# Mutating a nanobody against a Bacillota phosphopantetheine attachment site

Target sequence: MEELLEILNEIDDSIDYENETALIDDQLLDSFAIITLVSELEDAFDISIEASEMMPVNFNSAKAIWAMVQRLQED

Starting nanobody sequence: QVQLQESGGGLVQAGGSLRLSCTTSGFTDGIAVESWFRQAPGEEREFVGAILSLLGITDYADSVKGRFTISRDNAKNTFYLQMNSLKTEDTAVYYCARLDLLGRGRFRLVWGQGTQVTVSS

Modelled complex:
Amino acid sequence: MEELLEILNEIDDSIDYENETALIDDQLLDSFAIITLVSELEDAFDISIEASEMMPVNFNSAKAIWAMVQRLQED
Amino acid sequence: QVQLQESGGGLVQAGGSLRLSCTTSGFTDGIAVESWFRQAPGEEREFVGAILSLLGITDYADSVKGRFTISRDNAKNTFYLQMNSLKTEDTAVYYCARLDLLGRGRFRLVWGQGTQVTVSS
């Protein structure tokens, strides 16, 4: 979780990720930020984020992103 | 083997509309940012807007917000720039680009050849 927050803050340090629930729905991160985030998550946690995971429910909050990461690590 | 091909540029009157197309070929389905840039003579290439595949998130430069719209037709492997309420300062060569996430921290950026848009007063 702390490593995830570090990655998120490297991408955009102006967002309160612990309280935000609409990162995608409110378009708080731009297209380049999100593709960079996906790349950094794959590298940092040694996971593959497939097209089927690219849904707002998986990316709208730090908690949702972390839950996705943990699920993909178990696979 | 991967290619981007712009079309739809031309001469248009101020206040008019124009739609640019960028046909993609040789790319796999995956996470990518498809974007438009423009360059006026003597200036650096500037970002116009982008769309993220799969999530459909769009981003625009402030100078074009509310006037330009990016969309994608997956069946045609084509993304578009709809330009409305054109101004003479929109005159530039417009480039489409695609940034693919290849995995393992690797990206591929590919550019089109550019298409001229000229807005006359």

The target is a phosphopantetheine attachment site domain from Bacillota. The nanobody covers a mostly helical surface where target Asp30 and Ser31 adjoin a hydrophobic patch that includes target Phe32, Ile34, Ile35 and Met54. Numbering is sequential along each chain and follows no antibody scheme. All structures and binding outcomes here are predicted, not measured.

## Round 1: aspartate 59 to asparagine

Calculations indicate that aspartate 59 to asparagine is neutral toward complex formation. This CDR2 mutation removes a negative charge beside target Asp30, but several hydrogen bonds to target Ser31 also disappear. The effects may cancel, and the starting design stays.

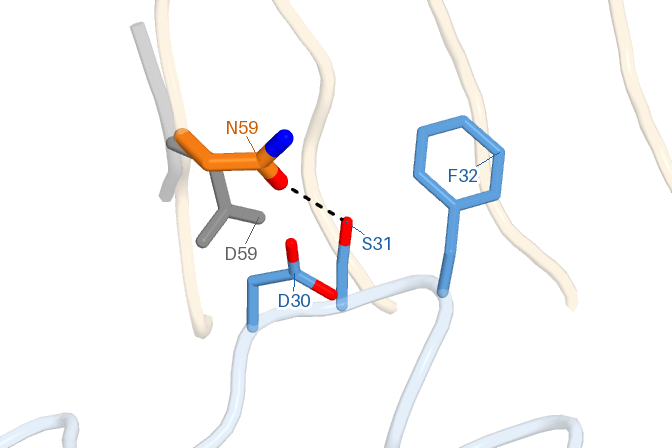
Aspartate 59 to asparagine, with the old side chain gray, the new one orange, and target Asp30, Ser31 and Phe32 blue. In every panel, a dashed line is a polar contact in that particular model; the text goes by what most predictions agree on, which may be fewer bonds.

## Round 2: arginine 104 to histidine

Predicted affinity with arginine 104 to histidine shows no real departure from the best design so far. Either CDR3 side chain only grazes target Glu42, so there is apparently little to gain or lose. Arginine stays.

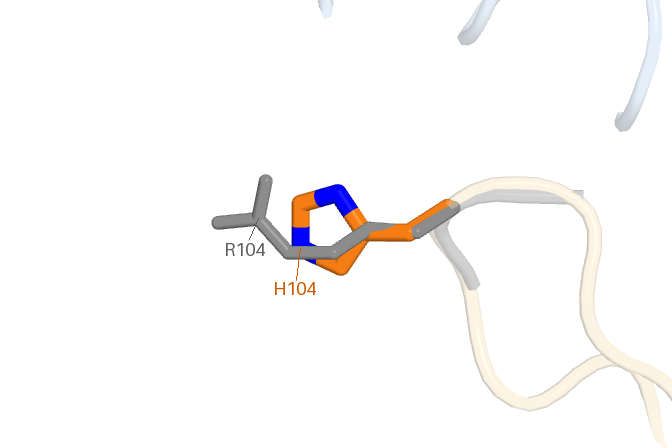
Arginine 104 to histidine, with no target residue near enough to draw.

## Round 3: leucine 55 to valine

The computed verdict on leucine 55 to valine is reduced binding. In CDR2, leucine rests against target Ile24, Met54, Met55 and Pro56, whereas the valine variant cannot be placed reliably. Valine may be too short for this hydrophobic patch, and leucine stays.

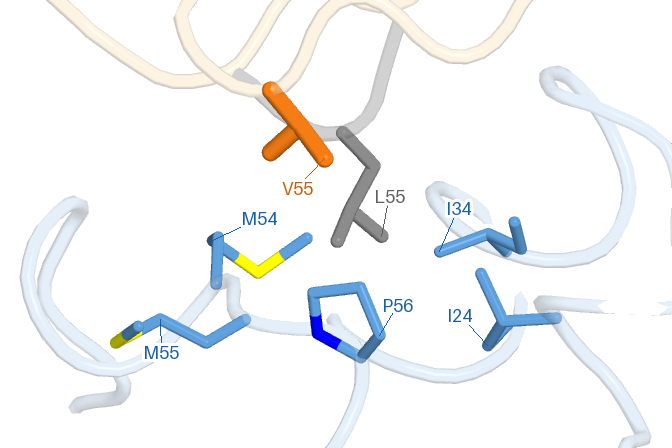
Leucine 55 to valine, with target Ile24, Ile34, Met54, Met55 and Pro56.

## Round 4: leucine 109 to glutamate

Calculations indicate that leucine 109 to glutamate favors complex formation. Neither residue at this CDR3 position makes a lasting contact with the target, so the contacts do not explain the gain. The mutation is carried forward.

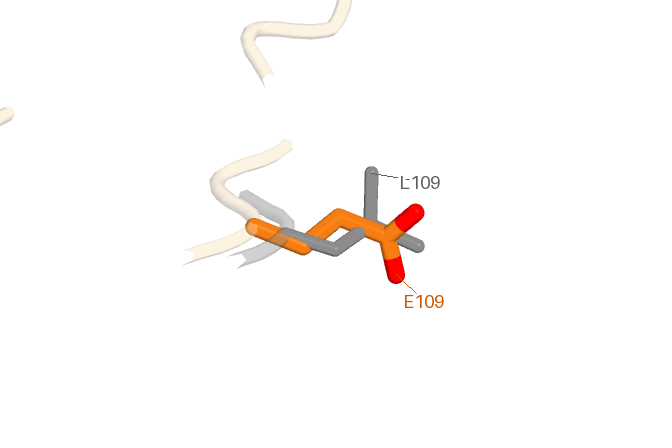
Leucine 109 to glutamate, with no target residue near enough to draw.

## Round 5: leucine 52 to asparagine

Predicted affinity with leucine 52 to asparagine improves on the best design so far. This CDR2 position keeps its backbone hydrogen bond to target Ser31 but gives up target Ile34. Binder Leu55 now reaches that isoleucine, and binder Ile57 meets target Asp30, suggesting that the loop settles more closely. The mutation is kept.

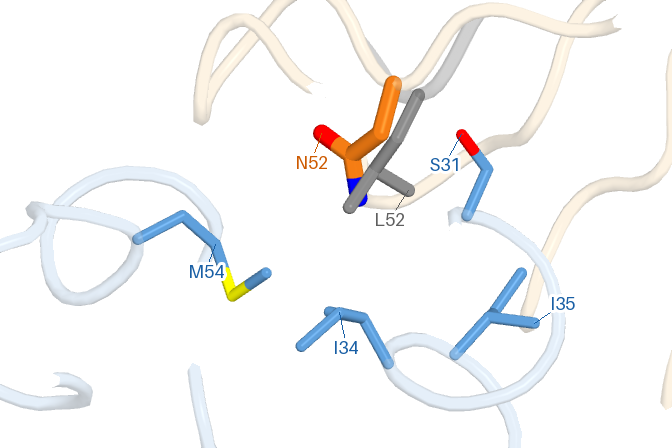
Leucine 52 to asparagine, with target Ser31, Ile34, Ile35 and Met54.

## Round 6: isoleucine 31 to valine

The computed verdict on isoleucine 31 to valine is reduced binding. One carbon smaller, this CDR1 side chain retains target Ile35 and Met54 but loses target Ile49 and Ala51. The extra reach probably matters, and isoleucine stays.

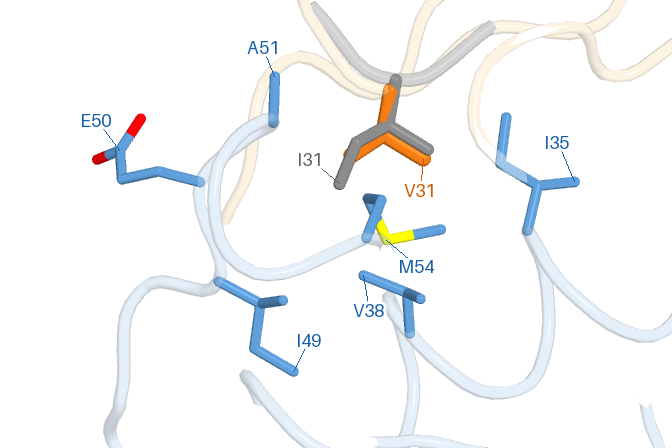
Isoleucine 31 to valine, with target Ile35, Ile49, Ala51 and Met54.

## Round 7: asparagine 52 to tyrosine, leucine 101 to phenylalanine

Calculations indicate that asparagine 52 to tyrosine with leucine 101 to phenylalanine strongly disfavors complex formation. Beforehand, binder Asn52 meets target Ser31, and binder Leu101 in CDR3 lies against target Ile35, Val38 and Ser39. Afterward, no dependable binding arrangement emerges. Either ring could crowd the interface, and both are dropped.

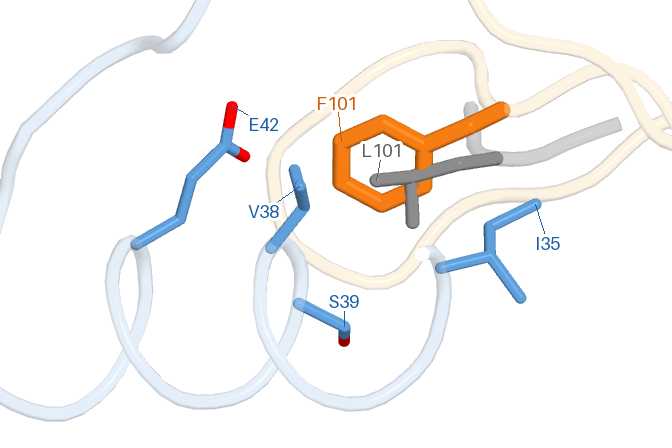
Leucine 101 to phenylalanine, with target Ile35, Val38, Ser39 and Glu42.

## Round 8: isoleucine 31 to valine, leucine 54 to valine

Predicted affinity falls sharply with isoleucine 31 to valine and leucine 54 to valine together. Binder Val31 again loses target Ile49 and Ala51, while binder Val54 in CDR2 keeps target Ala51 and Met54. Binder Asn52 and Ile57 lose packing against target Ser31 and Asp30, respectively. The decline exceeds that of round 6, implicating the second mutation. Neither is kept.

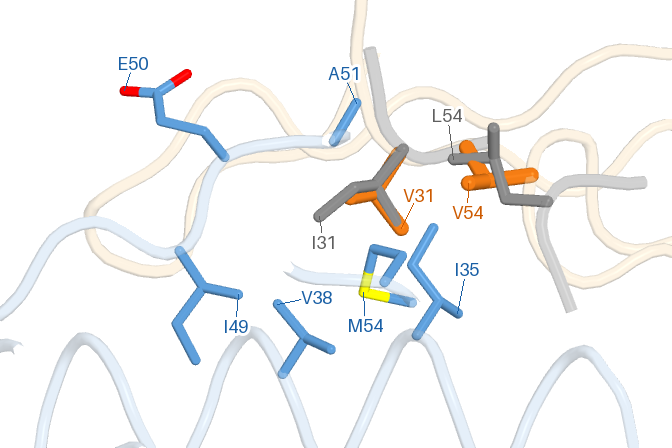
Isoleucine 31 to valine and leucine 54 to valine, with target Ile35, Ile49, Ala51 and Met54.

## Round 9: phenylalanine 107 to glutamine

The computed verdict on phenylalanine 107 to glutamine is greatly reduced binding. The CDR3 ring covers target Ile35 and Ser39, whereas glutamine offers a hydrogen bond to that serine. Binder Arg104 gains a backbone hydrogen bond to target Glu42, but binder Ile31, Asn52 and Leu101 each lose some packing. The polar gains apparently cannot replace the buried surface, and phenylalanine stays.

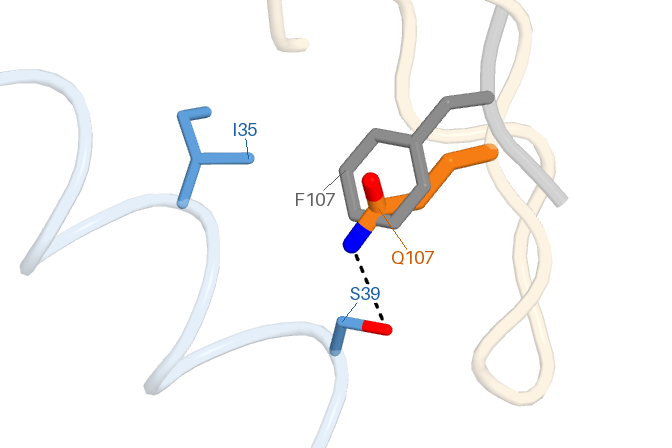
Phenylalanine 107 to glutamine, with target Ile35 and Ser39.

## Round 10: aspartate 59 to arginine

Calculations indicate that aspartate 59 to arginine strongly disfavors complex formation. Although arginine would complement the charge of target Asp30, the variant has no reliable placement. Aspartate and asparagine both hydrogen-bond to target Ser31, so a compact polar group probably matters more than charge. Aspartate stays.

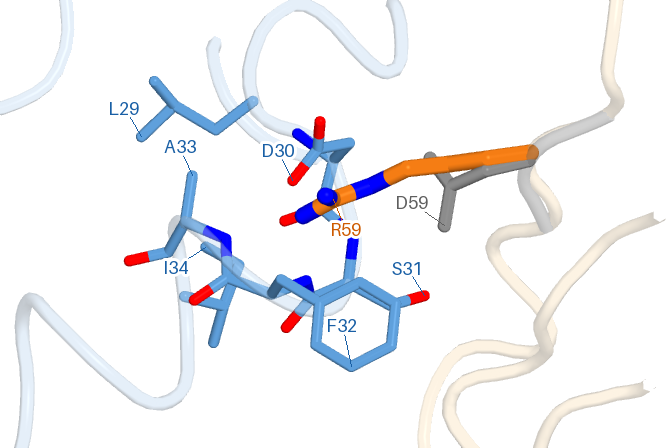
Aspartate 59 to arginine, overlaid on the earlier design's pose, with target Asp30, Ser31 and Phe32.

## Round 11: asparagine 52 to threonine

Predicted affinity with asparagine 52 to threonine declines from the best design so far. Threonine hydrogen-bonds to target Ser31, and binder Ile31 gains target Val38, but binder Leu55 loses target Ile24 and Ile34. As in round 5, this position may act through its loop neighbors. Asparagine stays.

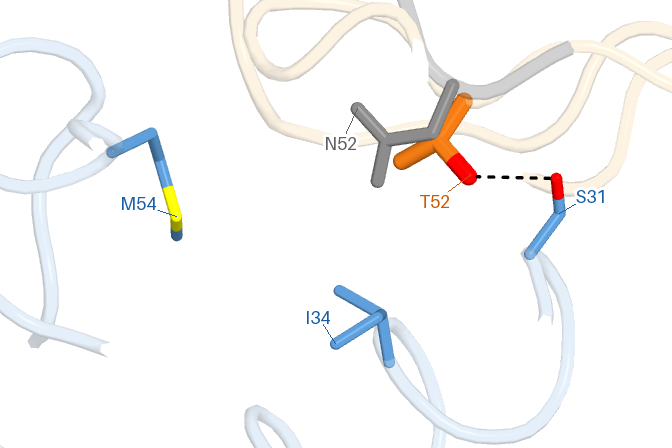
Asparagine 52 to threonine, with target Ser31, Ile34 and Met54.

## Round 12: leucine 54 to tyrosine, aspartate 59 to asparagine

The computed verdict on leucine 54 to tyrosine with aspartate 59 to asparagine is reduced binding. Tyrosine still touches target Ala51 and Met54, and asparagine still hydrogen-bonds to target Ser31, so the contacts explain little. Asparagine's neutrality in round 1 casts suspicion on tyrosine, though that test uses an earlier design. Neither is kept.

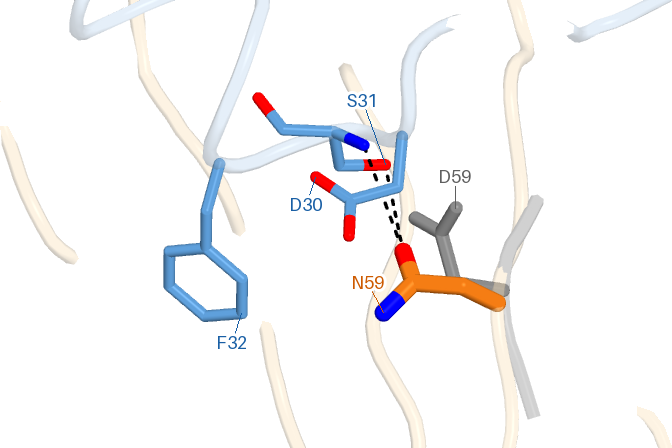
Aspartate 59 to asparagine, with target Asp30, Ser31 and Phe32.

## Round 13: glycine 30 to arginine

Calculations indicate that glycine 30 to arginine disfavors complex formation. Glycine only brushes target Ala51, while arginine forms a salt bridge with target Glu42. That pairing may not repay the loss of glycine's backbone freedom in CDR1. Glycine stays.

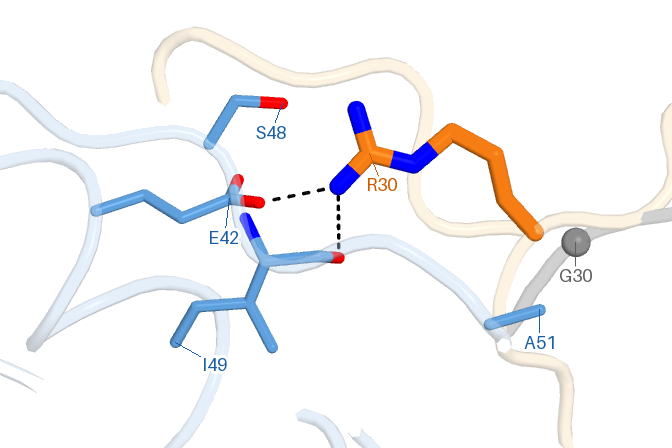
Glycine 30 to arginine, with target Glu42, Ser48, Ile49 and Ala51.

## Round 14: leucine 54 to valine

Predicted affinity with leucine 54 to valine drops far below the best design so far. Valine keeps target Met54 but loses target Ala51, and binder Ile57 leaves target Asp30. That last loss also occurs in round 8, suggesting that leucine helps seat CDR2. Leucine stays.

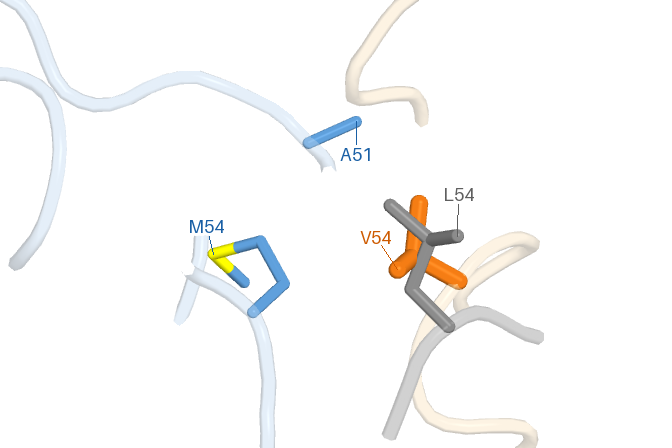
Leucine 54 to valine, with target Ala51 and Met54.

## Round 15: valine 33 to isoleucine

The computed verdict on valine 33 to isoleucine is reduced binding. Both CDR1 residues contact target Ser31, Phe32 and Ile35. Binder Ile31 gains target Glu50, but binder Asn52 loses packing against target Ser31. The added carbon may displace neighbors in an already filled space, and valine stays.

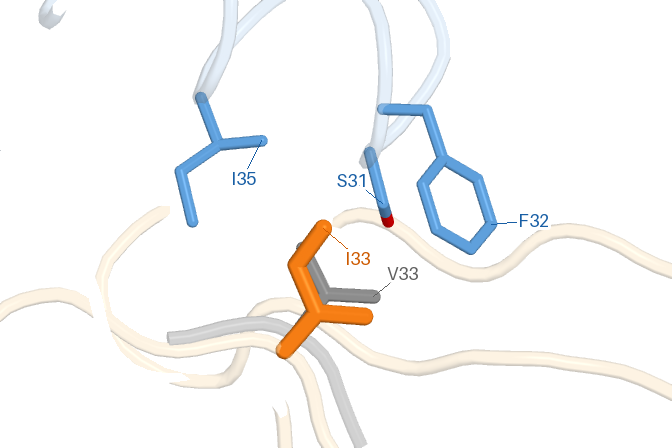
Valine 33 to isoleucine, with target Ser31, Phe32 and Ile35.

## Round 16: valine 33 to leucine, leucine 55 to phenylalanine

Calculations indicate that valine 33 to leucine with leucine 55 to phenylalanine strongly disfavors complex formation. The original valine sits against target Ser31, Phe32 and Ile35, and the original leucine against target Ile24, Ile34, Met54, Met55 and Pro56. Enlarging both leaves no trustworthy pose, possibly through crowding at either site. Both are dropped.

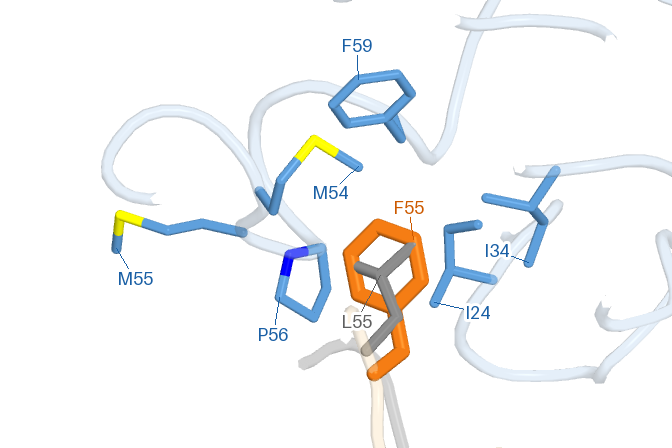
Leucine 55 to phenylalanine, with target Ile24, Ile34, Met54, Met55, Pro56 and Phe59.

## Round 17: leucine 55 to aspartate

Predicted affinity with leucine 55 to aspartate declines steeply. The nanobody can no longer be positioned with confidence. Burying a short, charged group in the greasy patch around target Ile24, Ile34 and Met54 is probably costly, and leucine stays.

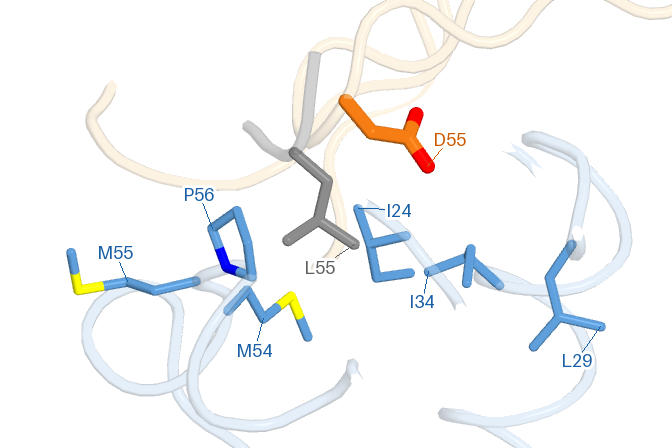
Leucine 55 to aspartate, with target Ile24, Leu29, Ile34, Met54, Met55 and Pro56.

## Round 18: alanine 32 to phenylalanine, threonine 58 to arginine

The computed verdict on alanine 32 to phenylalanine with threonine 58 to arginine is improved binding. Before and after, CDR1 position 32 only skims target Ile35, and CDR2 position 58 scarcely reaches target Gln27. The contacts do not explain the gain, and neither mutation can be credited alone. Both are carried forward.

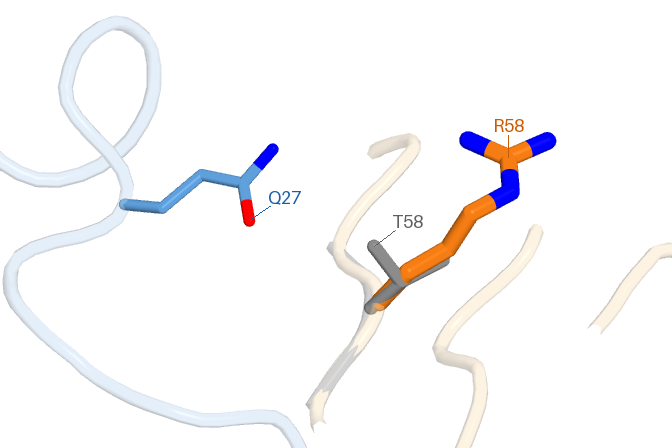
Threonine 58 to arginine, with target Gln27.

## Round 19: isoleucine 51 to arginine

Calculations indicate that isoleucine 51 to arginine strongly disfavors complex formation. Either CDR2 residue makes only marginal contact with target Ser31, and binder Ile31 loses target Ala51, which hardly explains so large a decline. This isoleucine typically faces the nanobody core, where a charge might disturb the loops. Isoleucine stays.

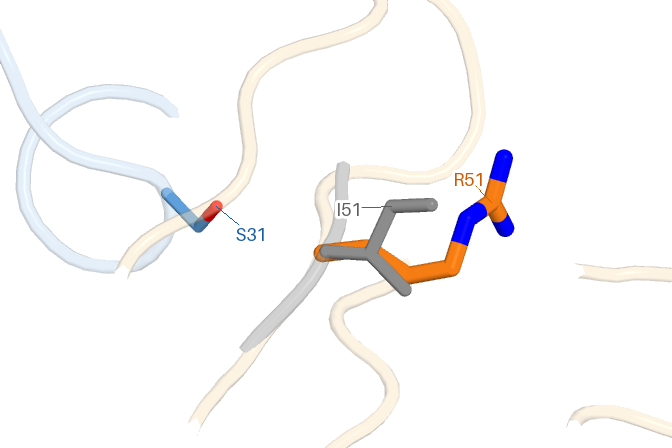
Isoleucine 51 to arginine, with target Ser31.

## The final design

The overall best design carries leucine 109 to glutamate, leucine 52 to asparagine, alanine 32 to phenylalanine and threonine 58 to arginine. Its predicted binding is far better than the starting design's, with moderate confidence in the modelled interface.

Final nanobody sequence: QVQLQESGGGLVQAGGSLRLSCTTSGFTDGIFVESWFRQAPGEEREFVGAINSLLGIRDYADSVKGRFTISRDNAKNTFYLQMNSLKTEDTAVYYCARLDLLGRGRFREVWGQGTQVTVSS

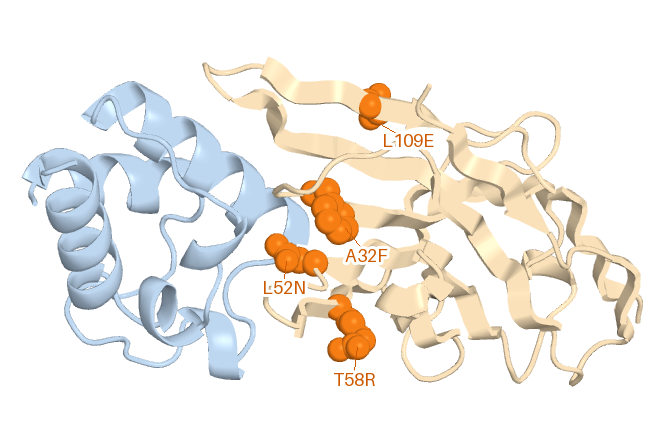
The final complex, with the target pale blue, the binder pale orange, and side chains that differ from the start as orange spheres.

## What this target wants from a binder

The predictions favor closely sized hydrophobic side chains: binder Ile31 and Leu54 against target Ala51 and Met54, binder Val33 against target Phe32 and Ile35, binder Leu55 in the patch around target Ile24 and Ile34, and aromatic binder Phe107 over target Ile35 and Ser39. Binder Phe47, Ala50, Ile57, Leu99 and Leu101 complete the interface but are not tested individually.

Near target Ser31, the predictions favor compact polar residues: asparagine at binder position 52, and aspartate at 59, where asparagine is tolerated in the starting design. They also favor binder Glu109 and the binder pair Phe32 and Arg58, for reasons the contacts leave open.

They disfavor shortening binder residues 31, 54 or 55, enlarging 33, making 55 or 107 polar, and placing arginine at 30, 51 or 59. In these models, a new hydrogen bond or salt bridge does not by itself make a better binder.